# Side-chain swaps in a minibinder against a Clostridium zinc ribbon protein

The target, a zinc ribbon domain-containing protein from Clostridium: MFCKACGKEVGDEDSFCKYCGKQLKEVEKDYTISYKILWYDMCYFGNREKIKEKGSFISTIKVSSMNKLDASSKAMYKIKEIYNDIYSNYHWREWNYIIMCIY

The starting binder, 81 residues long: NILERARAMYRYLRYMVKNGSRRQLRQVLRRAEYRAEEVRRKLREEAEQGESDEDEEIELAQVLNNIEFMMRLIRRFLRSQ

In silico complex, binder last:
């Protein structure tokens, strides 16, 4: 293959051009995502119906990804995989996640 | 700007979930849908132009997720007795 920046021939497996230093392929980095889980219950008592924020906690997850945007997407799928069975088994409960920081 | 309007909508939805009547919750859903669609359009425009700020795109996606979550919660509540 040829480096698009300098035009010189480079190896097909090279991550960086040895002549100009241009990145030739995407490189995964480790990201730490801090996130919050929160859940709401729908309370039905007599003639009263109410939505209550019942709890929250903060946790972290690590993903290997090309950039923050991709890392955020991967984190979303992993967070859902972890918590969906815990919080989706109750017909009176809804849950959400909030990504707080990506390092 | 769009991000600040979306964040304000999310705060208002949290307030309305805590304090609003069923009628008020129906009314806020219409406003929330308008705001959510505004954010969706902005995200589509940034993707098509390819000139997006990565951090802004993440923030827009998160606030959209939050608004959509609150709307689902309210809709589910309103459909139950």
């Amino acid at each position: 293959m040829f480096c698009k920046a300098c035009g010189k021939e480079v190896g097909d497996e090279d991550s960086f051009c040895k002549y100009c230093g241009k990145q030739l392929k995407e490189v995964e980095k480790d990201y730490t995502i801090s996130y919050k889980i929160l859940w709401y219950d729908m309370c039905y008592f007599g003639n009263r119906e109410k939505i209550k924020e019942k709890g929250s906690f903060i946790s972290t997850i690590k993903v290997s990804s090309m950039n923050k945007l991709d890392a955020s997407s991967k984190a979303m799928y992993k967070i859902k995989e972890i918590y969906n069975d815990i919080y989706s088994n109750y017909h009176w409960r809804e849950w959400n996640y909030i990504i707080m920081c990506i390092y | 700007n769009i991000l600040e309007r979306a964040r304000a909508m999310y705060r208002y939805l949290r307030y309305m979930v805590k304090n609003g009547s069923r009628r008020q919750l129906r009314q806020v859903l219409r406003r929330a849908e308008y705001r959510a669609e505004e954010v969706r359009r902005k995200l589509r425009e940034e993707a098509e132009q390819g000139e997006s700020d990565e951090d802004e795109e993440i923030e827009l996606a998160q606030v959209l997720n939050n608004i959509e979550f609150m709307m689902r919660l309210i809709r589910r509540f309103l459909r139950s007795q």

The binder's third helix lay along the site. Its beginning met the target's helical Lys68 and Leu69, its middle crossed the target strand from Glu94 to Ile99, and its end reached target Tyr40, Met42 and Ile51, also on strands. The first two helices added peripheral contacts.

All structures and binding outcomes here were computed, not measured. Each candidate was built from, and compared with, the best design so far, called the baseline. Residues are the binder's unless marked as the target's.

## p.Glu54Tyr/p.Leu73Phe

On the third helix, Glu54 hydrogen-bonded to the backbone of target Lys68 and Leu69, while Leu73 rested on target Tyr40, Ile51 and Glu94. The pair was expected to leave binding about as it was, and the baseline stayed. Tyr54 bonded to target Glu26, and Phe73 lay against target Met42, Lys50 and Ile51. New contacts perhaps offset lost ones.

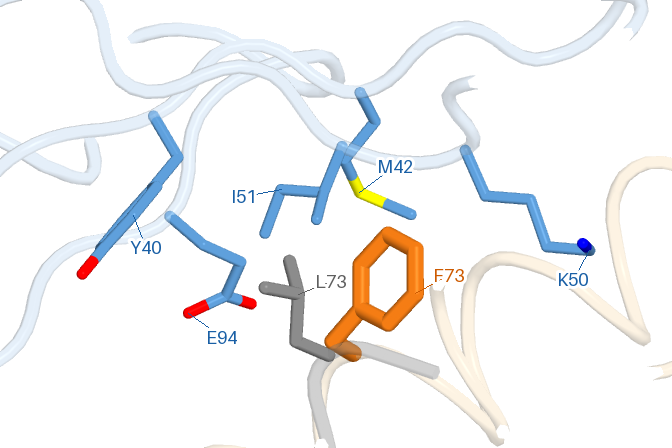
p.Leu73Phe near target Tyr40, Met42 and Ile51, with the old side chain gray, the new one orange and target residues blue. Here and below, any dashes link polar atoms that lie close in one sampled model; a bond that most other predictions lack is treated as absent in the text.

## p.Glu57Asp/p.Gln62Arg/p.Leu73Phe

Glu57 touched target Leu69, Gln62 hydrogen-bonded to the backbone of target Tyr97 and Ile99, and Leu73 sat as before. This candidate likely ranked far below the baseline as a binder, and no reliable pose emerged. Phe73 had been tolerated earlier, so suspicion fell on the other swaps. Arginine lacks the side-chain oxygen with which glutamine can accept a backbone hydrogen bond.

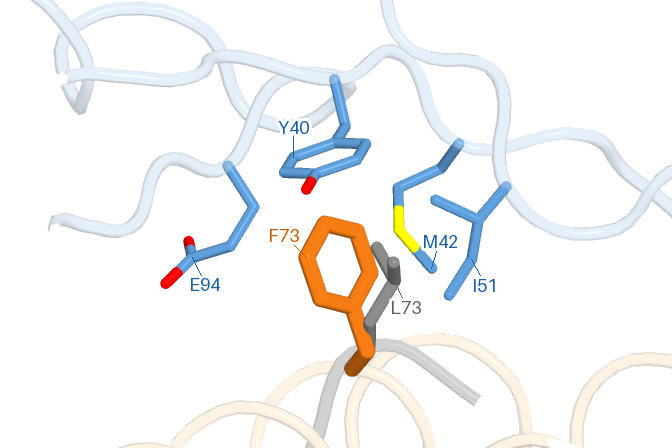
p.Leu73Phe beside target Tyr40, Met42, Ile51 and Glu94.

## p.Met9Phe/p.Lys18Asp/p.Arg76Lys

Met9 and Lys18, on the first helix, made no lasting target contact. Arg76, late in the third, formed a salt bridge with target Glu94 and bonded to the backbone of target His91 and Arg93.

The trio was predicted to enhance affinity and became the baseline. Lys76 kept the charge and those contacts, Asp18 grazed target Ile51, and Phe9 stayed clear. Arg72 gained a bond to the backbone of target Trp95, but no single swap could be credited.

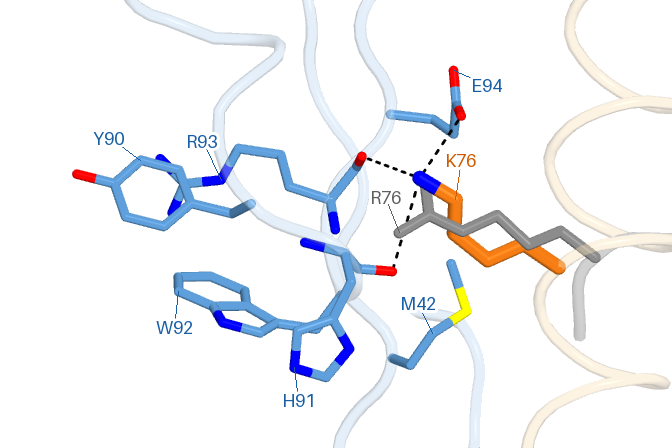
p.Arg76Lys among target Met42, His91, Arg93 and Glu94.

## p.Ile58Gln/p.Phe69Met/p.Phe77Val

Ile58 nestled against target Lys68, Leu69 and Ser72. Phe69 covered target Leu38, Tyr40 and Glu94 through Asn96, and Phe77 covered target Met42 and Glu49 through Ile51. Predicted affinity was severely compromised, with no dependable pose. Making one greasy side chain polar and removing both rings probably stripped too much packing from the helix.

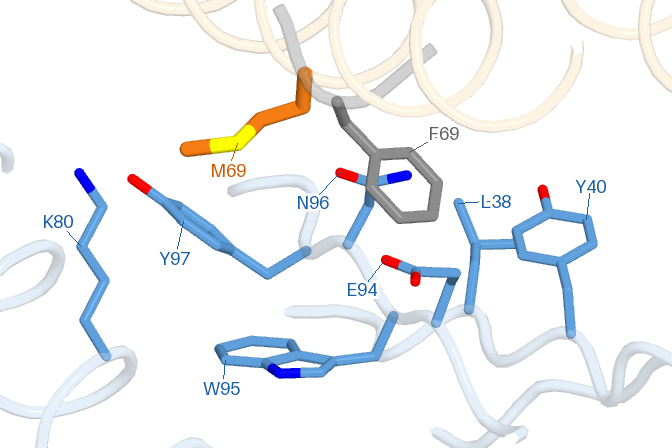
p.Phe69Met near target Leu38, Tyr40, Trp95 and Asn96.

## p.Arg14Leu/p.Glu54His/p.Asp55Tyr

Arg14, on the first helix, paired with target Glu53. Glu54 held the backbone of target Lys68 and Leu69, and Asp55 paired with that lysine's charge. These swaps were expected to weaken binding. Leu14 only brushed target Tyr40, His54 kept some packing without the backbone bonds, and Tyr55 found no partner. The lost polar pairings plausibly explained the decline.

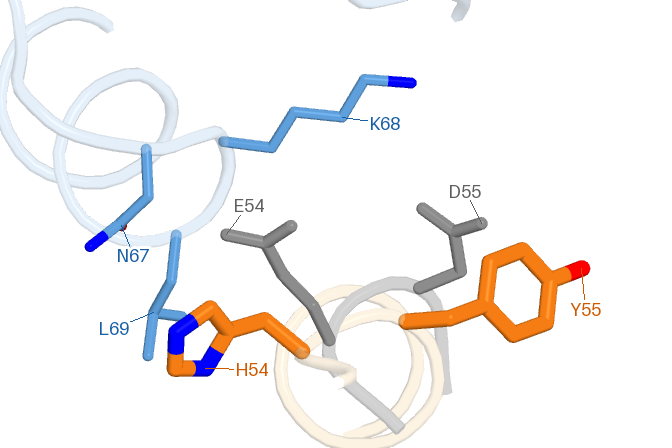
p.Glu54His/p.Asp55Tyr beside target Asn67, Lys68 and Leu69.

## p.Ile58Arg/p.Arg72Gln/p.Ser80His

Ile58 sat against target Lys68, Leu69 and Ser72. Arg72 bridged to target Glu94, and Ser80, at the helix end, bonded to target Glu49. The candidate likely ranked well beneath the baseline. Arg58 put a positive charge near target Lys68, whose bridge with Asp55 vanished. Gln72 disengaged, and His80 leaned on target Tyr44. Repulsion and lost salt bridges probably combined.

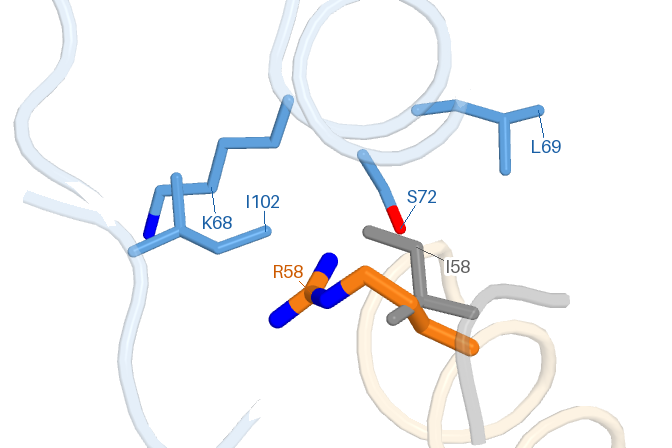
p.Ile58Arg near target Lys68, Leu69, Ser72 and Ile102.

## p.Arg22Tyr/p.Asp55Asn/p.Phe69Ala

Arg22, on the second helix, had no stable partner in this baseline. Asp55 paired with target Lys68, and Phe69 spanned the target strands around Tyr40 and Trp95. The swaps were predicted to reduce affinity. Tyr22 remained free, neutral Asn55 scarcely reached target Lys68, and Ala69 touched only target Asn96. Losing the charge, the broad ring or both was the likely cost.

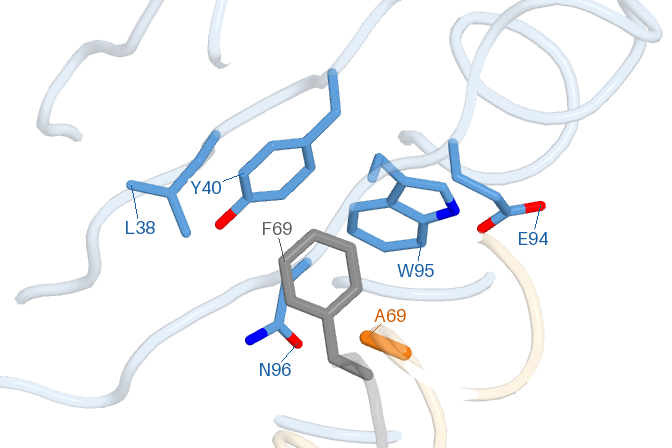
p.Phe69Ala with target Tyr40, Glu94, Trp95 and Asn96.

## p.Met16Val/p.Asn65Val/p.Phe77Ala

Met16, on the first helix, had no regular target contact. Asn65, midway along the third, bonded to target Asn96 and the backbone of target Tyr97, while Phe77 covered the patch by target Met42. Modelled affinity was essentially unaltered, so the baseline stood.

Val16 stayed clear, Val65 rested on target Tyr97, and Ala77 hardly reached target Met42. Either the lost bonds and ring mattered little, or a gain concealed a loss.

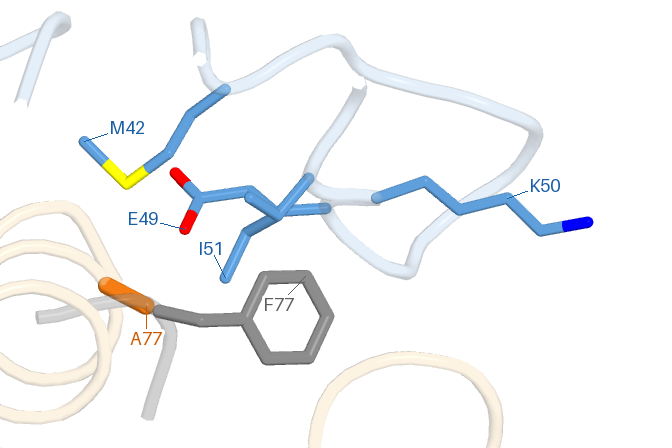
p.Phe77Ala near target Met42, Glu49, Lys50 and Ile51.

## p.Glu57Met/p.Phe77Tyr

Glu57 leaned on target Leu69, and Phe77 on target Met42 and Glu49 through Ile51. The pair was expected to leave binding roughly unchanged and was not kept. Met57 still met target Leu69, and Tyr77 retained most of the ring's contacts. Position 57 apparently could pack without a charge.

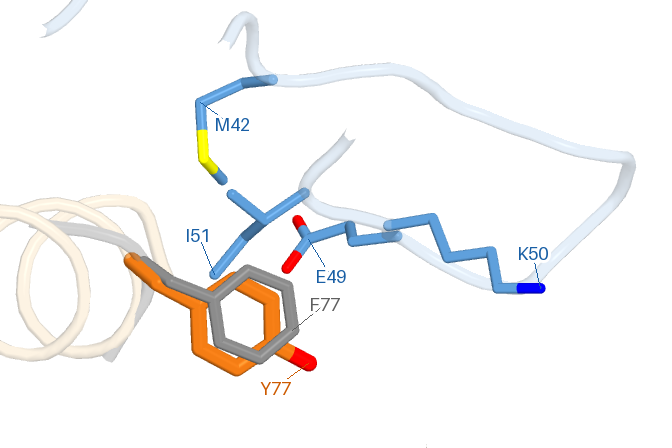
p.Phe77Tyr against target Met42, Glu49 and Ile51.

## p.Ala6Ser/p.Glu57Met/p.Asn65Gln

Ala6, on the first helix, made no persistent target contact. Glu57 touched target Leu69, and Asn65 bonded to target Asn96 and Tyr97. This binder likely ranked below the baseline. Ser6 stayed clear, Met57 packed as before, and Gln65 even added a bond to target Tyr97. The contacts did not explain the drop.

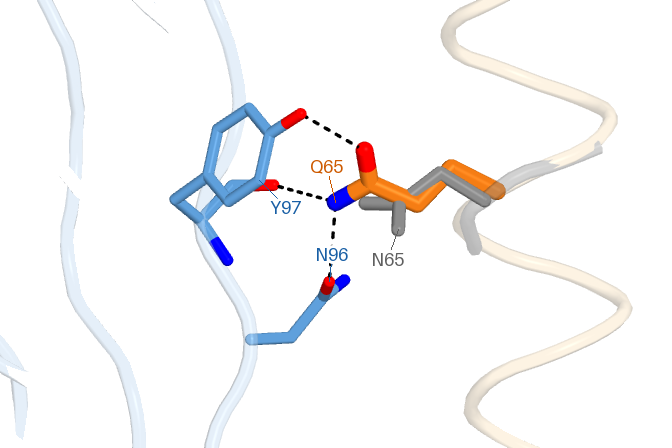
p.Asn65Gln beside target Asn96 and Tyr97.

## p.Glu54Leu/p.Asn65Asp/p.Arg72Glu

Glu54 bonded to the backbone of target Lys68 and Leu69, Asn65 to target Asn96 and Tyr97, and Arg72 to target Glu94 and Trp95. The combination was predicted to reduce affinity sharply. Leu54 and Glu72 lost touch with the target, and Asp65 kept only target Asn96. Replacing a salt bridge with an acid near target Glu94 probably contributed.

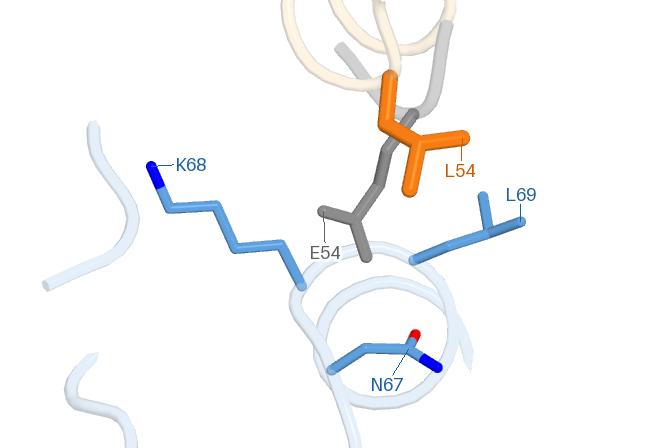
p.Glu54Leu near target Asn67, Lys68 and Leu69.

## p.Val17Met/p.Glu46Arg

Val17, late in the first helix, touched target Tyr40 and Ile51. Glu46, on the second, had no lasting target contact. Predicted affinity improved, and this candidate became the baseline.

Met17 still lay on target Ile51, and backbone hydrogen bonds now linked both it and Gly20 to target Arg48. Ala61 also reached target Met76. The longer side chain may have reseated the binder, although Arg46, still without a partner, could have acted indirectly.

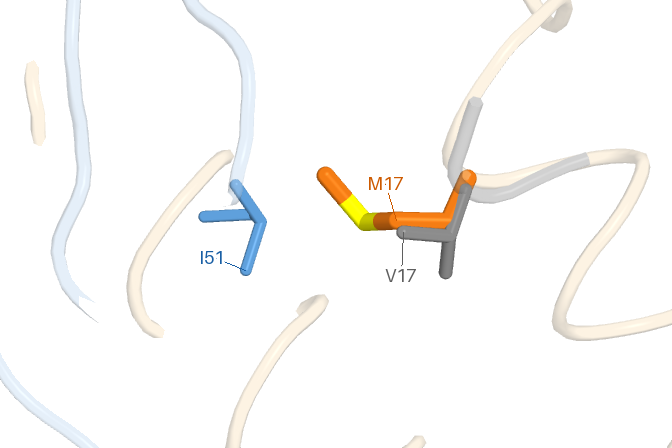
p.Val17Met beside target Ile51, with the old binder laid onto the new pose.

## p.Gln62Asn/p.Ile74Met/p.Phe77Leu

Gln62 bonded to the backbone of target Tyr97 and Ile99, Ile74 had no stable target contact, and Phe77 now touched only target Met42. The swaps were expected to weaken binding greatly. Asn62 kept its bond to target Ile99 alone, Met74 stayed clear, and Leu77 moved onto target Glu49 through Ile51. The links to target Arg48 disappeared. Asparagine was perhaps too short to span both backbone sites.

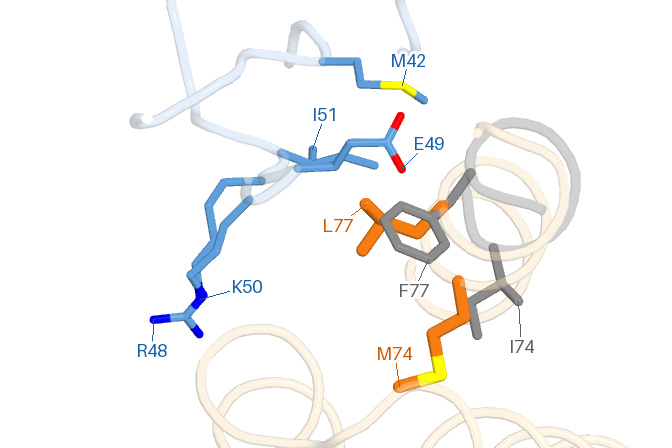
p.Phe77Leu/p.Ile74Met near target Met42, Arg48, Glu49 and Ile51.

## p.Glu54Gln/p.Lys76Leu/p.Gln81Arg

Glu54 now just rested on target Leu69, and the terminal Gln81 was free. Lys76 paired with target Glu94 and bonded to the backbone of target Tyr90 and Arg93. The candidate likely ranked far below the baseline.

Gln54 made backbone bonds to target Lys68 and Leu69, and Arg81 grazed target Glu49. Leu76 merely touched target Glu94, and the links to target Arg48 were lost. Leucine supplies neither charge nor side-chain hydrogen bonds, making it the leading suspect.

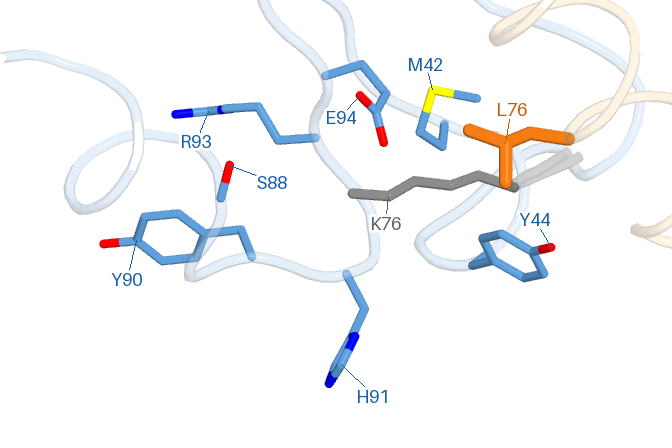
p.Lys76Leu among target Tyr90, His91, Arg93 and Glu94.

## p.Ile58Pro/p.Phe69Tyr/p.Arg72Glu

Ile58 lay against target Lys68, Leu69 and Ser72, and Phe69 against target Tyr40, Trp95 and Asn96. Arg72 paired with target Glu94. The set was predicted to cut affinity steeply, and no credible pose was found. Proline could have disrupted the helix, and Glu72 again reversed a paired charge, so the added hydroxyl of Tyr69 could not be judged.

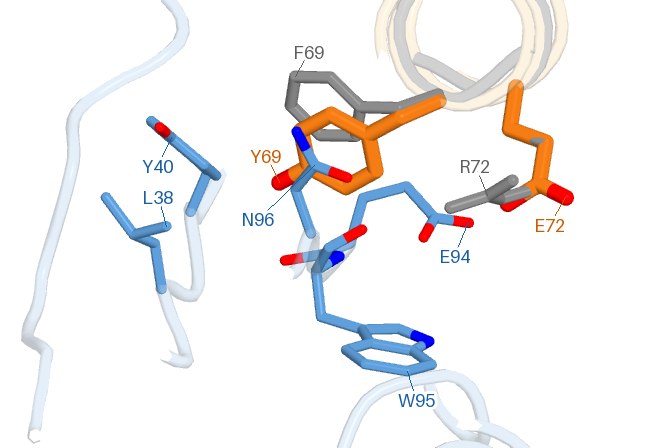
p.Phe69Tyr/p.Arg72Glu near target Tyr40, Glu94 and Trp95, with the variant laid onto the earlier design's pose.

## p.Tyr34Arg/p.Asn65Val/p.Gln81Asn

Neither Tyr34, on the second helix, nor Gln81 engaged the target consistently. Asn65 bonded to target Asn96 and Tyr97. Computed affinity improved, and all three swaps entered the baseline.

Val65 fitted against target Met76 and Tyr97, Arg34 and Asn81 stayed free, and Arg22 regained the starting design's bridge to target Glu49. A compact nonpolar group plausibly suited the methionine and aromatic ring. Valine had brought no net gain alongside Ala77, however, and was never tested alone.

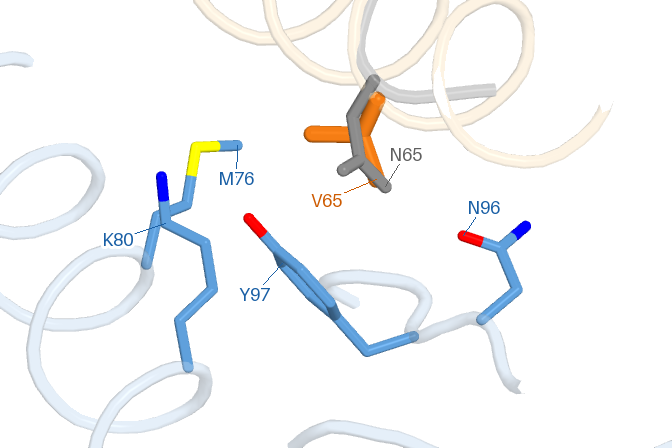
p.Asn65Val beside target Met76, Asn96 and Tyr97.

## p.Gln62Leu/p.Val65Pro/p.Phe77Asn

Gln62 held the target backbone at Tyr97 and Ile99, Val65 touched target Met76 and Tyr97, and Phe77 touched target Met42 and Glu49. These swaps were expected to weaken binding markedly. The pose shifted: Leu62 only leaned on target Ile99, Pro65 disengaged, and Asn77 bonded to the backbone of target Ile51. A mid-helix proline and the missing glutamine amide were both plausible causes.

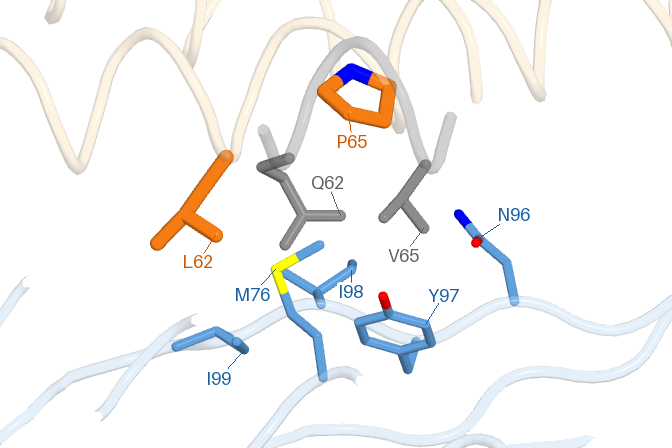
p.Gln62Leu/p.Val65Pro near target Met76, Tyr97, Ile98 and Ile99.

## p.Gln62Met/p.Lys76Phe

Both old residues bonded to target backbone, Gln62 at Tyr97 and Ile99, and Lys76 at Ser88, Tyr90 and Arg93. Lys76 also paired with target Glu94. The binder likely ranked far beneath the baseline. Met62 spread over target Met76 and Tyr97 through Ile99, while Phe76 met target Met42, His91 and Trp92. Nonpolar packing apparently could not replace the polar bonds, perhaps because backbone groups were covered without partners.

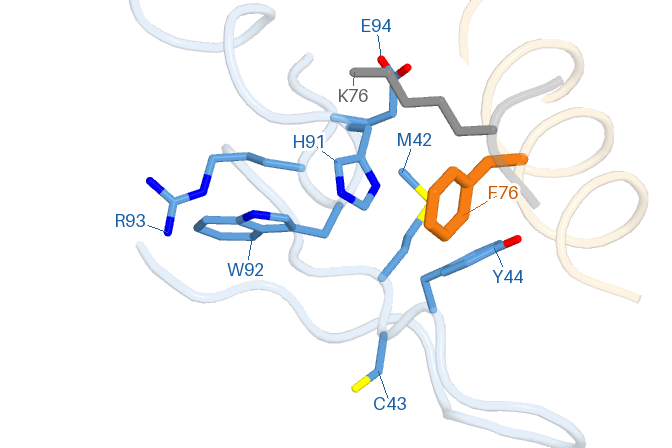
p.Lys76Phe among target Met42, His91, Trp92 and Glu94.

## p.Asp18Ala/p.Arg35Met/p.Val65Gln

Asp18 shared a backbone hydrogen bond with target Arg48, Arg35 on the second helix had no target partner, and Val65 touched target Met76 and Tyr97. The trio was predicted to reduce affinity greatly.

Ala18 and Met35 made no lasting contact. Gln65 bonded to target Asn96 and Tyr97, but both it and Ala61 lost target Met76, and Arg72 lost its bond to target Trp95. Glutamine here had now accompanied two declines, hinting that its hydrogen bonds did not pay for its length.

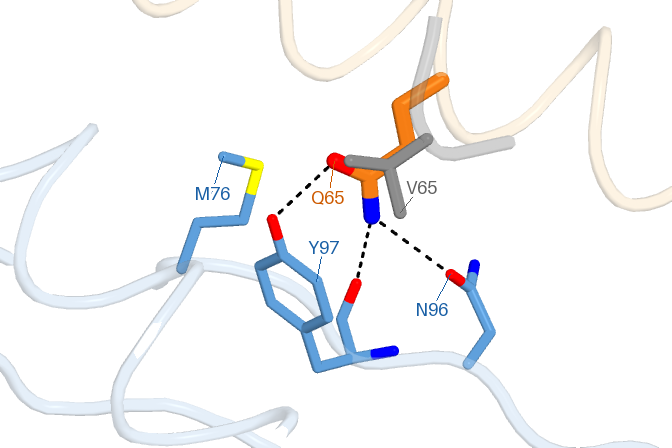
p.Val65Gln beside target Met76, Asn96 and Tyr97.

## The final design

The best design carried p.Met9Phe/p.Val17Met/p.Lys18Asp/p.Tyr34Arg/p.Glu46Arg/p.Asn65Val/p.Arg76Lys/p.Gln81Asn. It was predicted to bind far better than the starting binder, with a confidently modelled interface.

Its sequence: NILERARAFYRYLRYMMDNGSRRQLRQVLRRAERRAEEVRRKLRERAEQGESDEDEEIELAQVLVNIEFMMRLIRKFLRSN

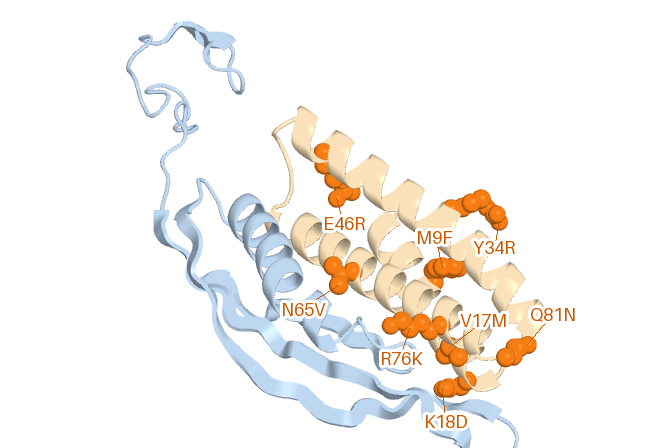
The whole final complex, with the target pale blue, the binder pale orange and side chains that differ from the start as orange spheres.

## What this target wants from a binder

The predictions favored an unbroken third helix with polar anchors among its packing residues, though each preference was inferred from grouped swaps. The most consistent were glutamine at 62, bonding to the backbone of target Tyr97 and Ile99, and positive charges at 72 and 76, facing target Glu94 and nearby backbone. Aspartate at 55 suited target Lys68.

For packing, they favored isoleucine at 58 against target Lys68 and Leu69, compact valine at 65 against target Met76 and Tyr97, and phenylalanine at 69 across target Tyr40 and Trp95. Met17 and Asp18 accompanied useful-looking backbone links to target Arg48. Positions 54, 57, 73 and 77 each tolerated some change.

The predictions argued against prolines in the third helix, a positive charge at 58, an acid at 72, glutamine at 65, and nonpolar side chains at 62 or 76, however well they seemed to pack.